# Mutations at the interface of a minibinder and a cupin domain protein

The target is a cupin domain-containing protein from Flavobacteriales.

Target sequence: MKVKKNPKTQLLSEGKVFKNLKMMAEANTIGPKHLSVEESVLVILKGKAVLKINDKEYALEVGETKIIPGGIEHYLEIIEDTEAIHIMPVDNKIKILIE

Starting binder sequence: SNIRKQMEEIIEDVLKQLRRILERRGMSKETIDKIVNTVEKKMREAKKEIFKSGEEWSALFKFISAVKEIVKEALEAVKAQ

All structures and binding outcomes here are predicted by computation, and none is measured.

## Around the target's Lys93, His34 and N-terminal segment

The first variant combines E9P, E55F and S58E, and predicted binding falls far below that of the starting design. In binder helix 1, Glu9 forms a salt bridge with target Lys93, which Pro9 gives up. In helix 3, Ser58 hydrogen bonds to the backbone of target Thr9, whereas Glu58 only grazes that region. Loop position 55 has no stable contact in either form. The lost polar bonds and proline's tendency to break helices may both contribute. The starting design remains the running best.

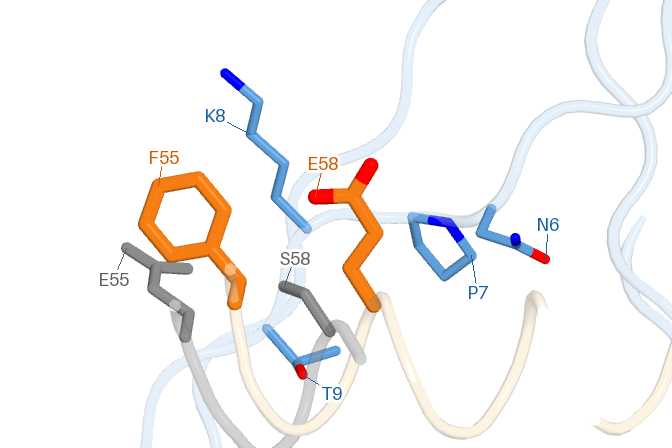
S58E and E55F are shown with target Asn6, Pro7, Lys8 and Thr9, with old side chains gray, new ones orange and target residues blue. Each close-up shows one of several predicted models, with close polar atoms joined by dashes; the text follows the consensus of the predictions, so the two can differ.

With E9D and L60G, predicted binding is essentially unchanged, and neither mutation is kept. The shorter Asp9 loses the salt bridge to target Lys93, and Gly60 removes a marginal helix 3 contact with target Ile94. The backbone hydrogen bond to target Thr9 passes from binder Ser58 to Trp57. The salt bridge thus appears dispensable, so its loss alone is unlikely to explain the previous result.

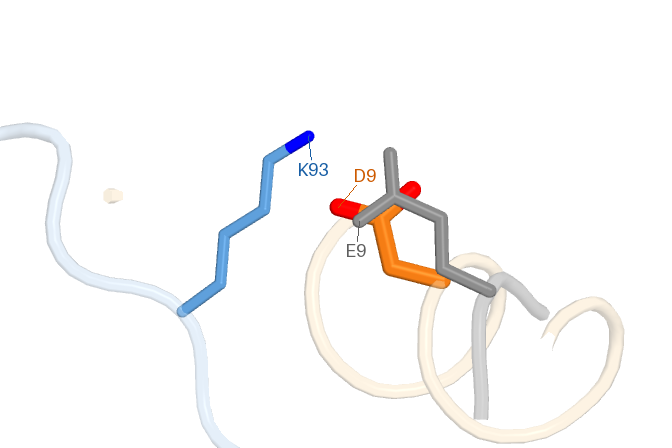
E9D is shown beside target Lys93.

F61I, V67Y and L75H together produce a large predicted loss. In the running best, these helix 3 positions all face the target: Phe61 rests against target His34, Val67 against Ile96, and Leu75 lightly against Ile98. The variant cannot be placed reliably on the target, so its contacts are unknown. Removing the ring at 61 or crowding position 67 with a tyrosine could disturb the fit.

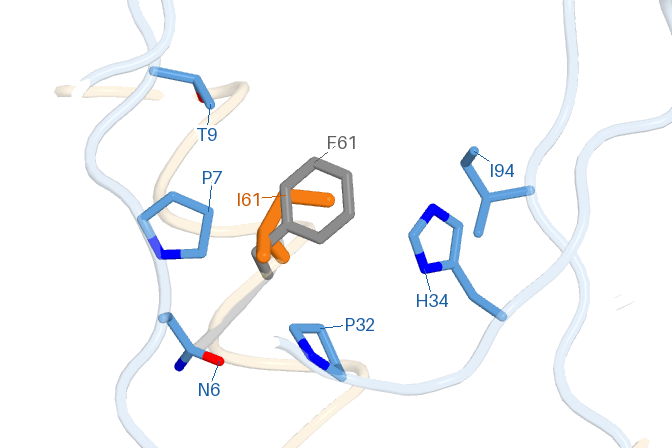
F61I is shown with target Asn6, Pro7, Thr9, Pro32, His34 and Ile94.

The variant carrying K62R and L75V ranks level with the starting design, which is retained. Arg62 lies more fully against target Asn6 than the lysine does, while Val75 no longer reaches target Ile98. Both helix 3 positions seem peripheral enough to accept conservative changes.

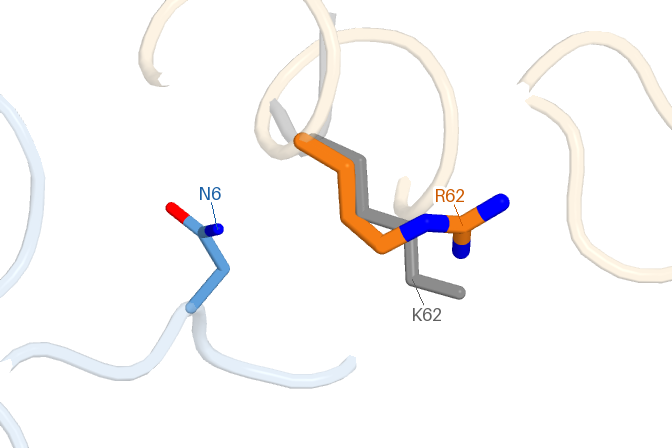
K62R is shown beside target Asn6.

## Helix 1 and the target's C-terminal tail

I21V and E56G improve predicted binding, and this variant becomes the running best. Val21 in helix 1 touches target Ile98 and Glu99, just as the isoleucine does, and loop position 56 has no lasting contact before or after. The only addition brings binder Lys72 near target Lys4, a pairing of like charges, so the contacts do not explain the gain. Glycine might ease the turn into helix 3, but neither mutation is tested alone.

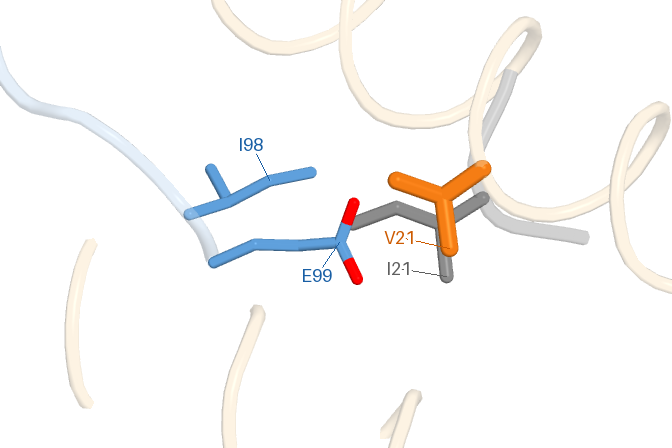
I21V is shown with target Ile98 and Glu99.

Adding K5E, Q6N and M27L leaves computed binding about the same, and they are not carried forward. In helix 1, Glu5 makes a new salt bridge to target Lys93. Binder Asn6 lies against that lysine and hydrogen bonds to the backbone of target Ile94, both of which Gln6 only brushes. Loop position 27 stays out of contact. Additional polar bonds evidently do not guarantee a predicted gain.

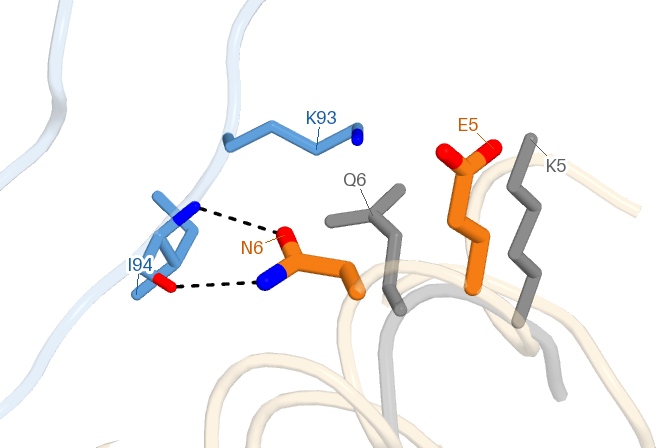
Q6N and K5E are shown with target Lys93 and Ile94.

## Helix 3 against the target's strands and loops

Computed binding goes up with Q6N, W57Y and V67A, and all three join I21V and E56G in the running best. Binder Trp57 lies across target Thr9, Lys19 and Leu21; Tyr57 contacts target Lys19, Leu21 and Met88 and adds a hydrogen bond to Lys19. A ring bearing a hydroxyl plausibly suits this mix of nonpolar and charged strand residues. Binder Asn6 again bonds to the backbone of target Ile94. The small Ala67 nearly withdraws from target Ile96, while binder Ile10 gains contact with target Ile94 and Ile96. Since Q6N also occurs in the preceding neutral variant, the helix 3 mutations may be involved, though no single mutation can be credited.

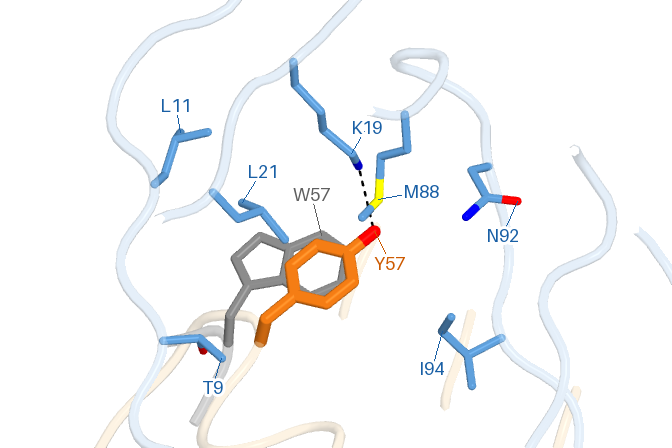
W57Y is shown with target residues including Thr9, Lys19, Leu21 and Met88.

The pair E8G and K68L ranks far lower than the running best and is dropped. Lys68 in helix 3 hydrogen bonds to the backbone of target Lys33 and leans on target Ile96; leucine preserves only the nonpolar contact. Binder Val21 also parts from target Ile98. Position 8 has no stable contact in either form. The missing hydrogen bond is a likely cause, although glycine could also destabilize helix 1.

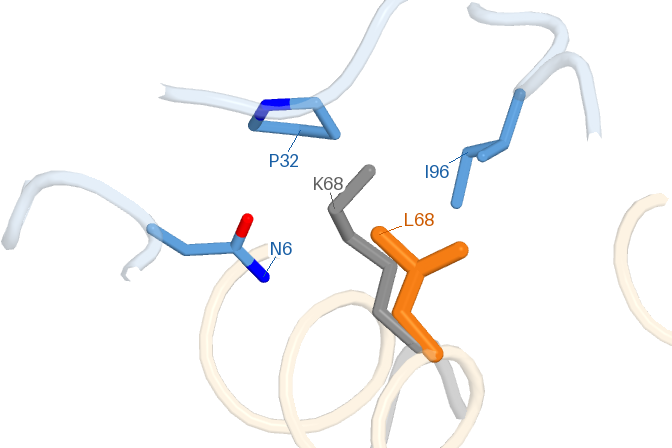
K68L is shown with target Asn6, Pro32 and Ile96, with the old binder laid onto the new pose.

M27L with S58T makes no appreciable difference to predicted binding, so the running best stands. Loop position 27 again stays clear of the target. Threonine has a hydroxyl like serine's, and Thr58 reproduces the hydrogen bonds to target Thr9, which probably explains the tolerance.

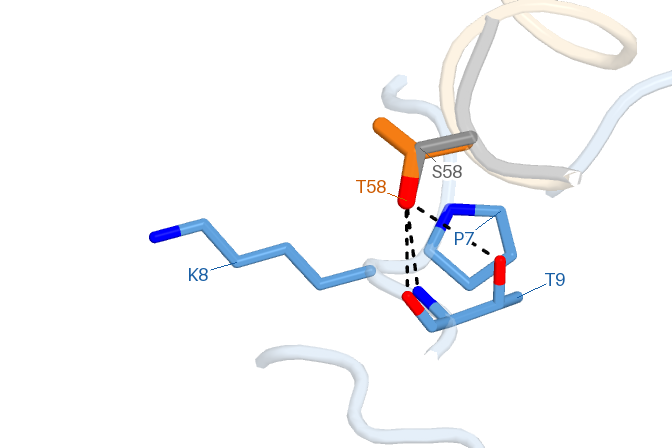
S58T is shown with target Pro7, Lys8 and Thr9.

## The target's exposed backbone and the interface rim

Predicted binding is sharply reduced by N6Q, Q17M and S58T, and the variant is discarded. Gln17 in helix 1 hydrogen bonds to the backbone of target Ile96 and Ile98. Methionine still lies against target Leu97 and Ile98, but has no amide to make those bonds. The return to Gln6 also removes the bond to target Ile94, while Thr58 stays bonded to target Thr9. The loss probably reflects a looser hold on the backbone of the target's tail, with the shares of positions 6 and 17 unresolved.

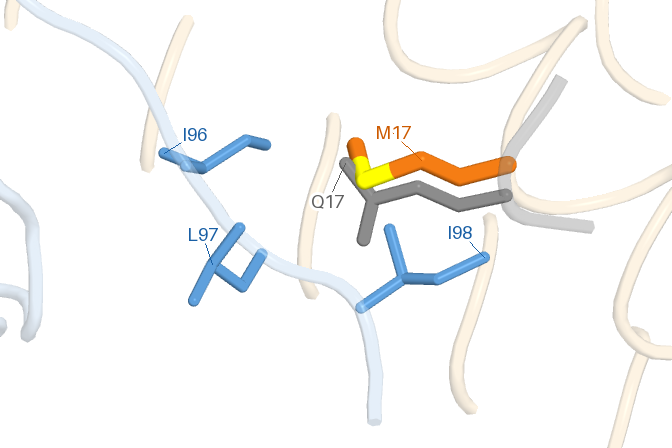
Q17M is shown with target Ile96, Leu97 and Ile98.

A variant with T38E and S58T ranks alongside the running best without replacing it. Position 38 in helix 2 makes no lasting contact as either residue, and Thr58 maintains the serine's hydrogen bonds to target Thr9.

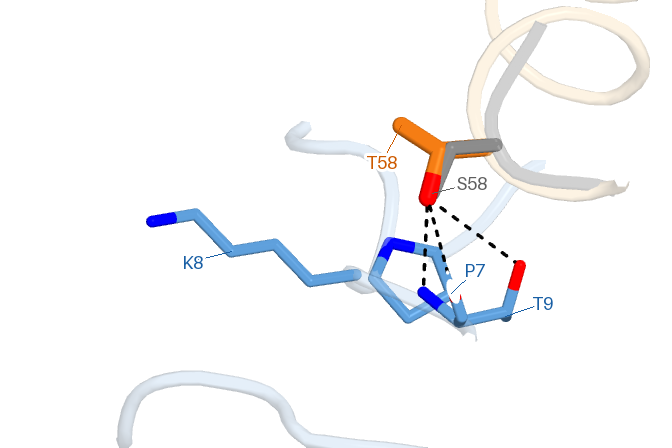
Target Pro7, Lys8 and Thr9 are drawn around S58T.

N2P, T31E and A77E bring neither a predicted gain nor a loss, and are not retained. Pro2 gives up the asparagine's faint contacts with target Val90 and Lys93, while positions 31 in helix 2 and 77 in helix 3 remain outside the interface. Proline is generally easier to accommodate at the start of a helix, as here, than within one, as at position 9.

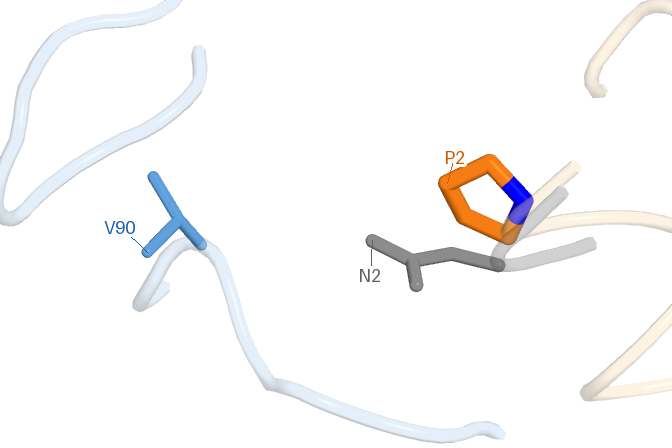
N2P is shown beside target Val90.

## The nonpolar center and its surroundings

Computed binding goes down steeply with N6H, F61I and I64F, leaving the running best in place. His6 preserves the hydrogen bond to the backbone of target Ile94. In helix 3, Phe61 covers target Pro32 and His34, but Ile61 meets target Asn6 instead. The larger Phe64 takes over the vacated surface and reaches target Lys95, while keeping the isoleucine's contacts with target Ile94 and Ile96. Both variants containing F61I fare badly, which suggests that the ring matters at position 61, although each carries other mutations.

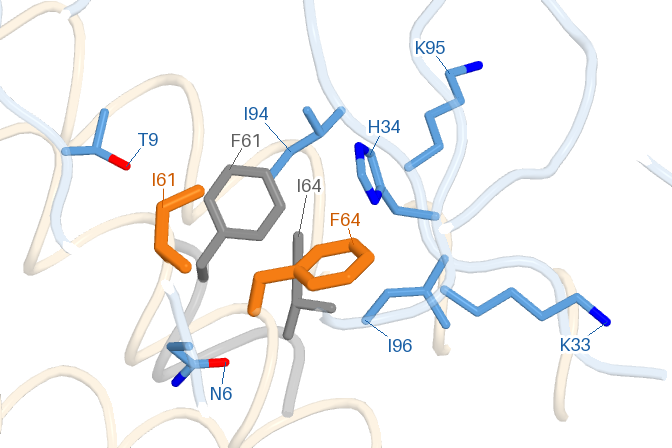
I64F and F61I are shown with target residues including Asn6, His34, Ile94, Lys95 and Ile96.

E23K and T38E leave predicted binding unchanged and are set aside. Neither position 23 in helix 1 nor position 38 in helix 2 engages the target before or after, which probably explains why the altered charges matter little.

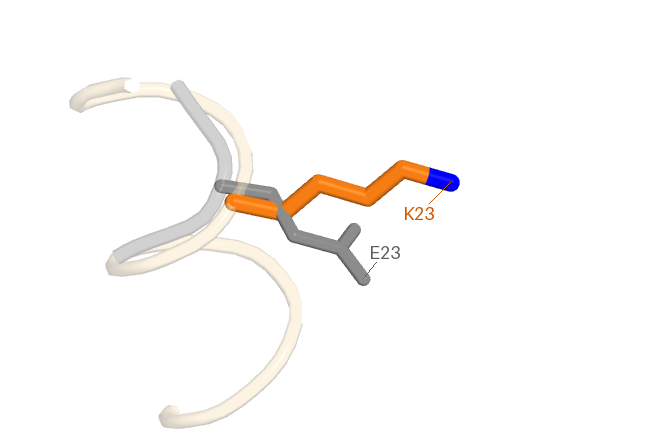
E23K is shown, with no target residue close enough to be drawn.

Pairing E23K with S58T also gives a rank similar to that of the running best, which is kept. Lys23 stays away from the target, and Thr58 bonds to target Thr9 as serine does.

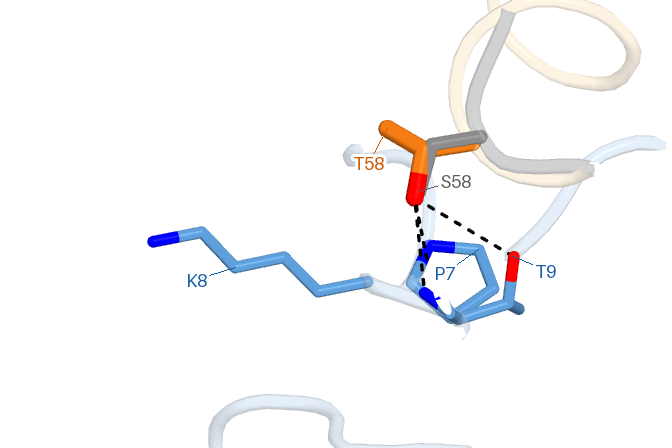
S58T appears next to target Pro7, Lys8 and Thr9.

## Polar contacts along helices 1 and 3

A large predicted loss follows from E9L, R25L and Y57R, and none is adopted. Leu9 touches target Lys93 without the glutamate's salt bridge, and position 25 in helix 1 has no stable contact either way. Arg57 still meets target Leu21 and Met88, but loses the tyrosine's packing and hydrogen bond with target Lys19. Binder Val21 also loses contact with target Ile98. Because the E9D variant tolerates losing the salt bridge, a positive charge near target Lys19 is a plausible cause, though the leucines may contribute.

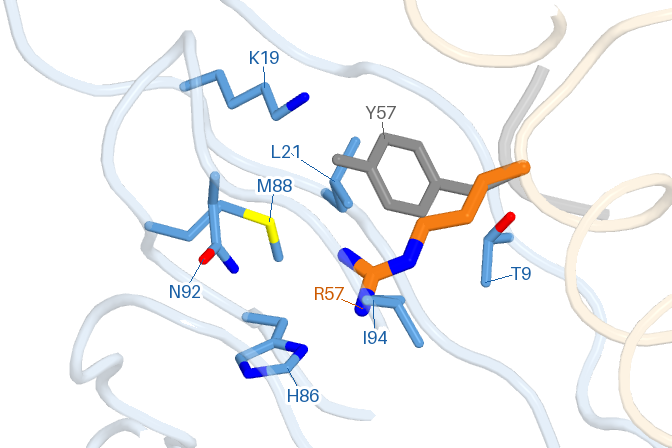
Y57R is shown with target residues including Lys19, Leu21, His86 and Met88.

With R20K and S58T, computed binding holds steady and the running best stays the same. Position 20 in helix 1 makes no lasting contact with either basic side chain, and Thr58 again conserves the bonds to target Thr9.

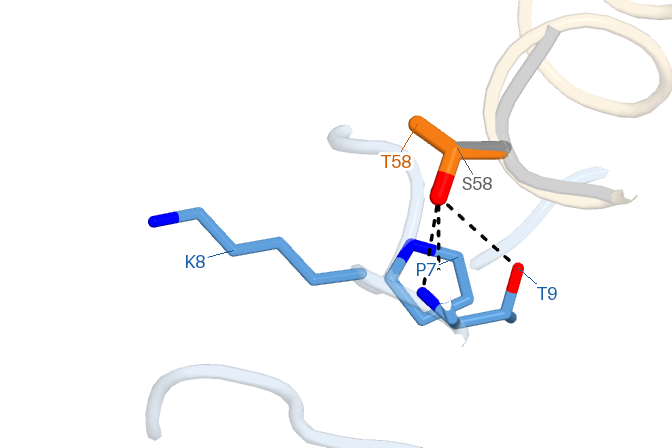
S58T is drawn alongside target Pro7, Lys8 and Thr9.

Combining S58T with K68L greatly reduces predicted binding, and the pair is rejected. Thr58 keeps most of the hydrogen bonding to target Thr9. Leu68 still touches target Ile96 but loses the bond to the backbone of target Lys33, and binder Val21 again separates from target Ile98. S58T is tolerated in several other variants, whereas both K68L variants rank far lower. This points to the lysine, probably through its hydrogen bond.

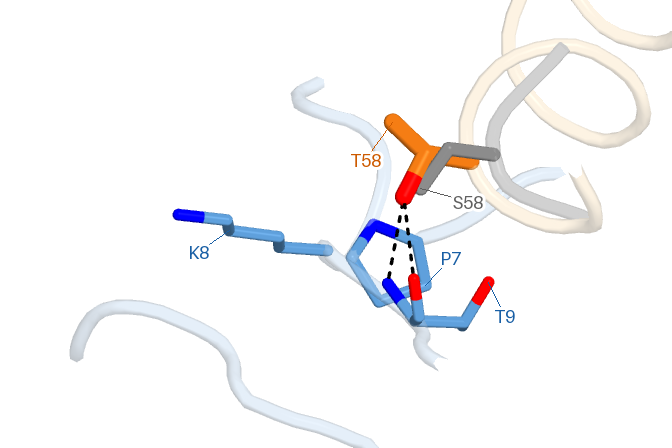
The S58T site is shown with target Pro7, Lys8 and Thr9.

## The whole interface

The best design overall carries Q6N, I21V, E56G, W57Y and V67A. It ranks higher than the starting design, and its interface is predicted with confidence.

Final binder sequence: SNIRKNMEEIIEDVLKQLRRVLERRGMSKETIDKIVNTVEKKMREAKKEIFKSGEGYSALFKFISAAKEIVKEALEAVKAQ

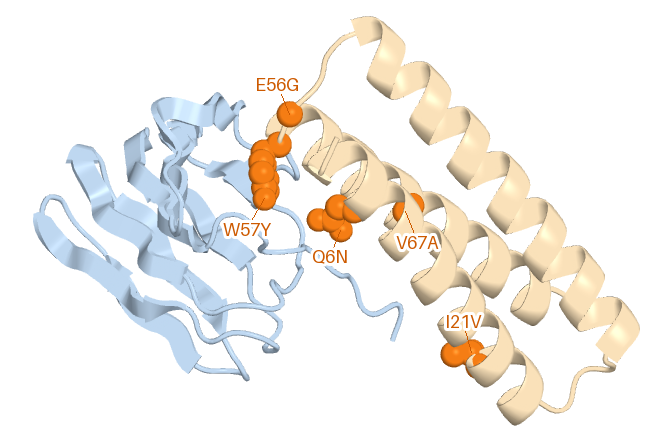
The final complex is shown with the target pale blue, the binder pale orange and the side chains that differ from the start as orange spheres.

The predictions favor a binder that surrounds the target's Ile94, Ile96 and Ile98 with aliphatic side chains, here Ile10, Val14, Leu18 and Val21 from helix 1 and Leu60, Ile64 and Val71 from helix 3. Binder Phe61 extends this surface to target Pro32 and His34. Around it, they favor polar groups that reach the target's backbone: binder Asn6 to Ile94, Gln17 to Ile96 and Ile98, Lys68 to Lys33, and serine or threonine at 58 to Thr9. At binder position 57, an aromatic ring appears to suit target Lys19, Leu21 and Met88, with tyrosine adding a hydrogen bond.

The clearest change to avoid is replacing binder Lys68 with leucine. On evidence from combined mutations only, the predictions also disfavor methionine at 17, isoleucine at 61, bulky rings at 64 or 67, arginine at 57, glutamate at 58, and proline or glycine within helix 1. Salt bridges to target Lys93 appear optional, and charge changes at binder positions 23, 31, 38 and 77 have little effect on predicted binding.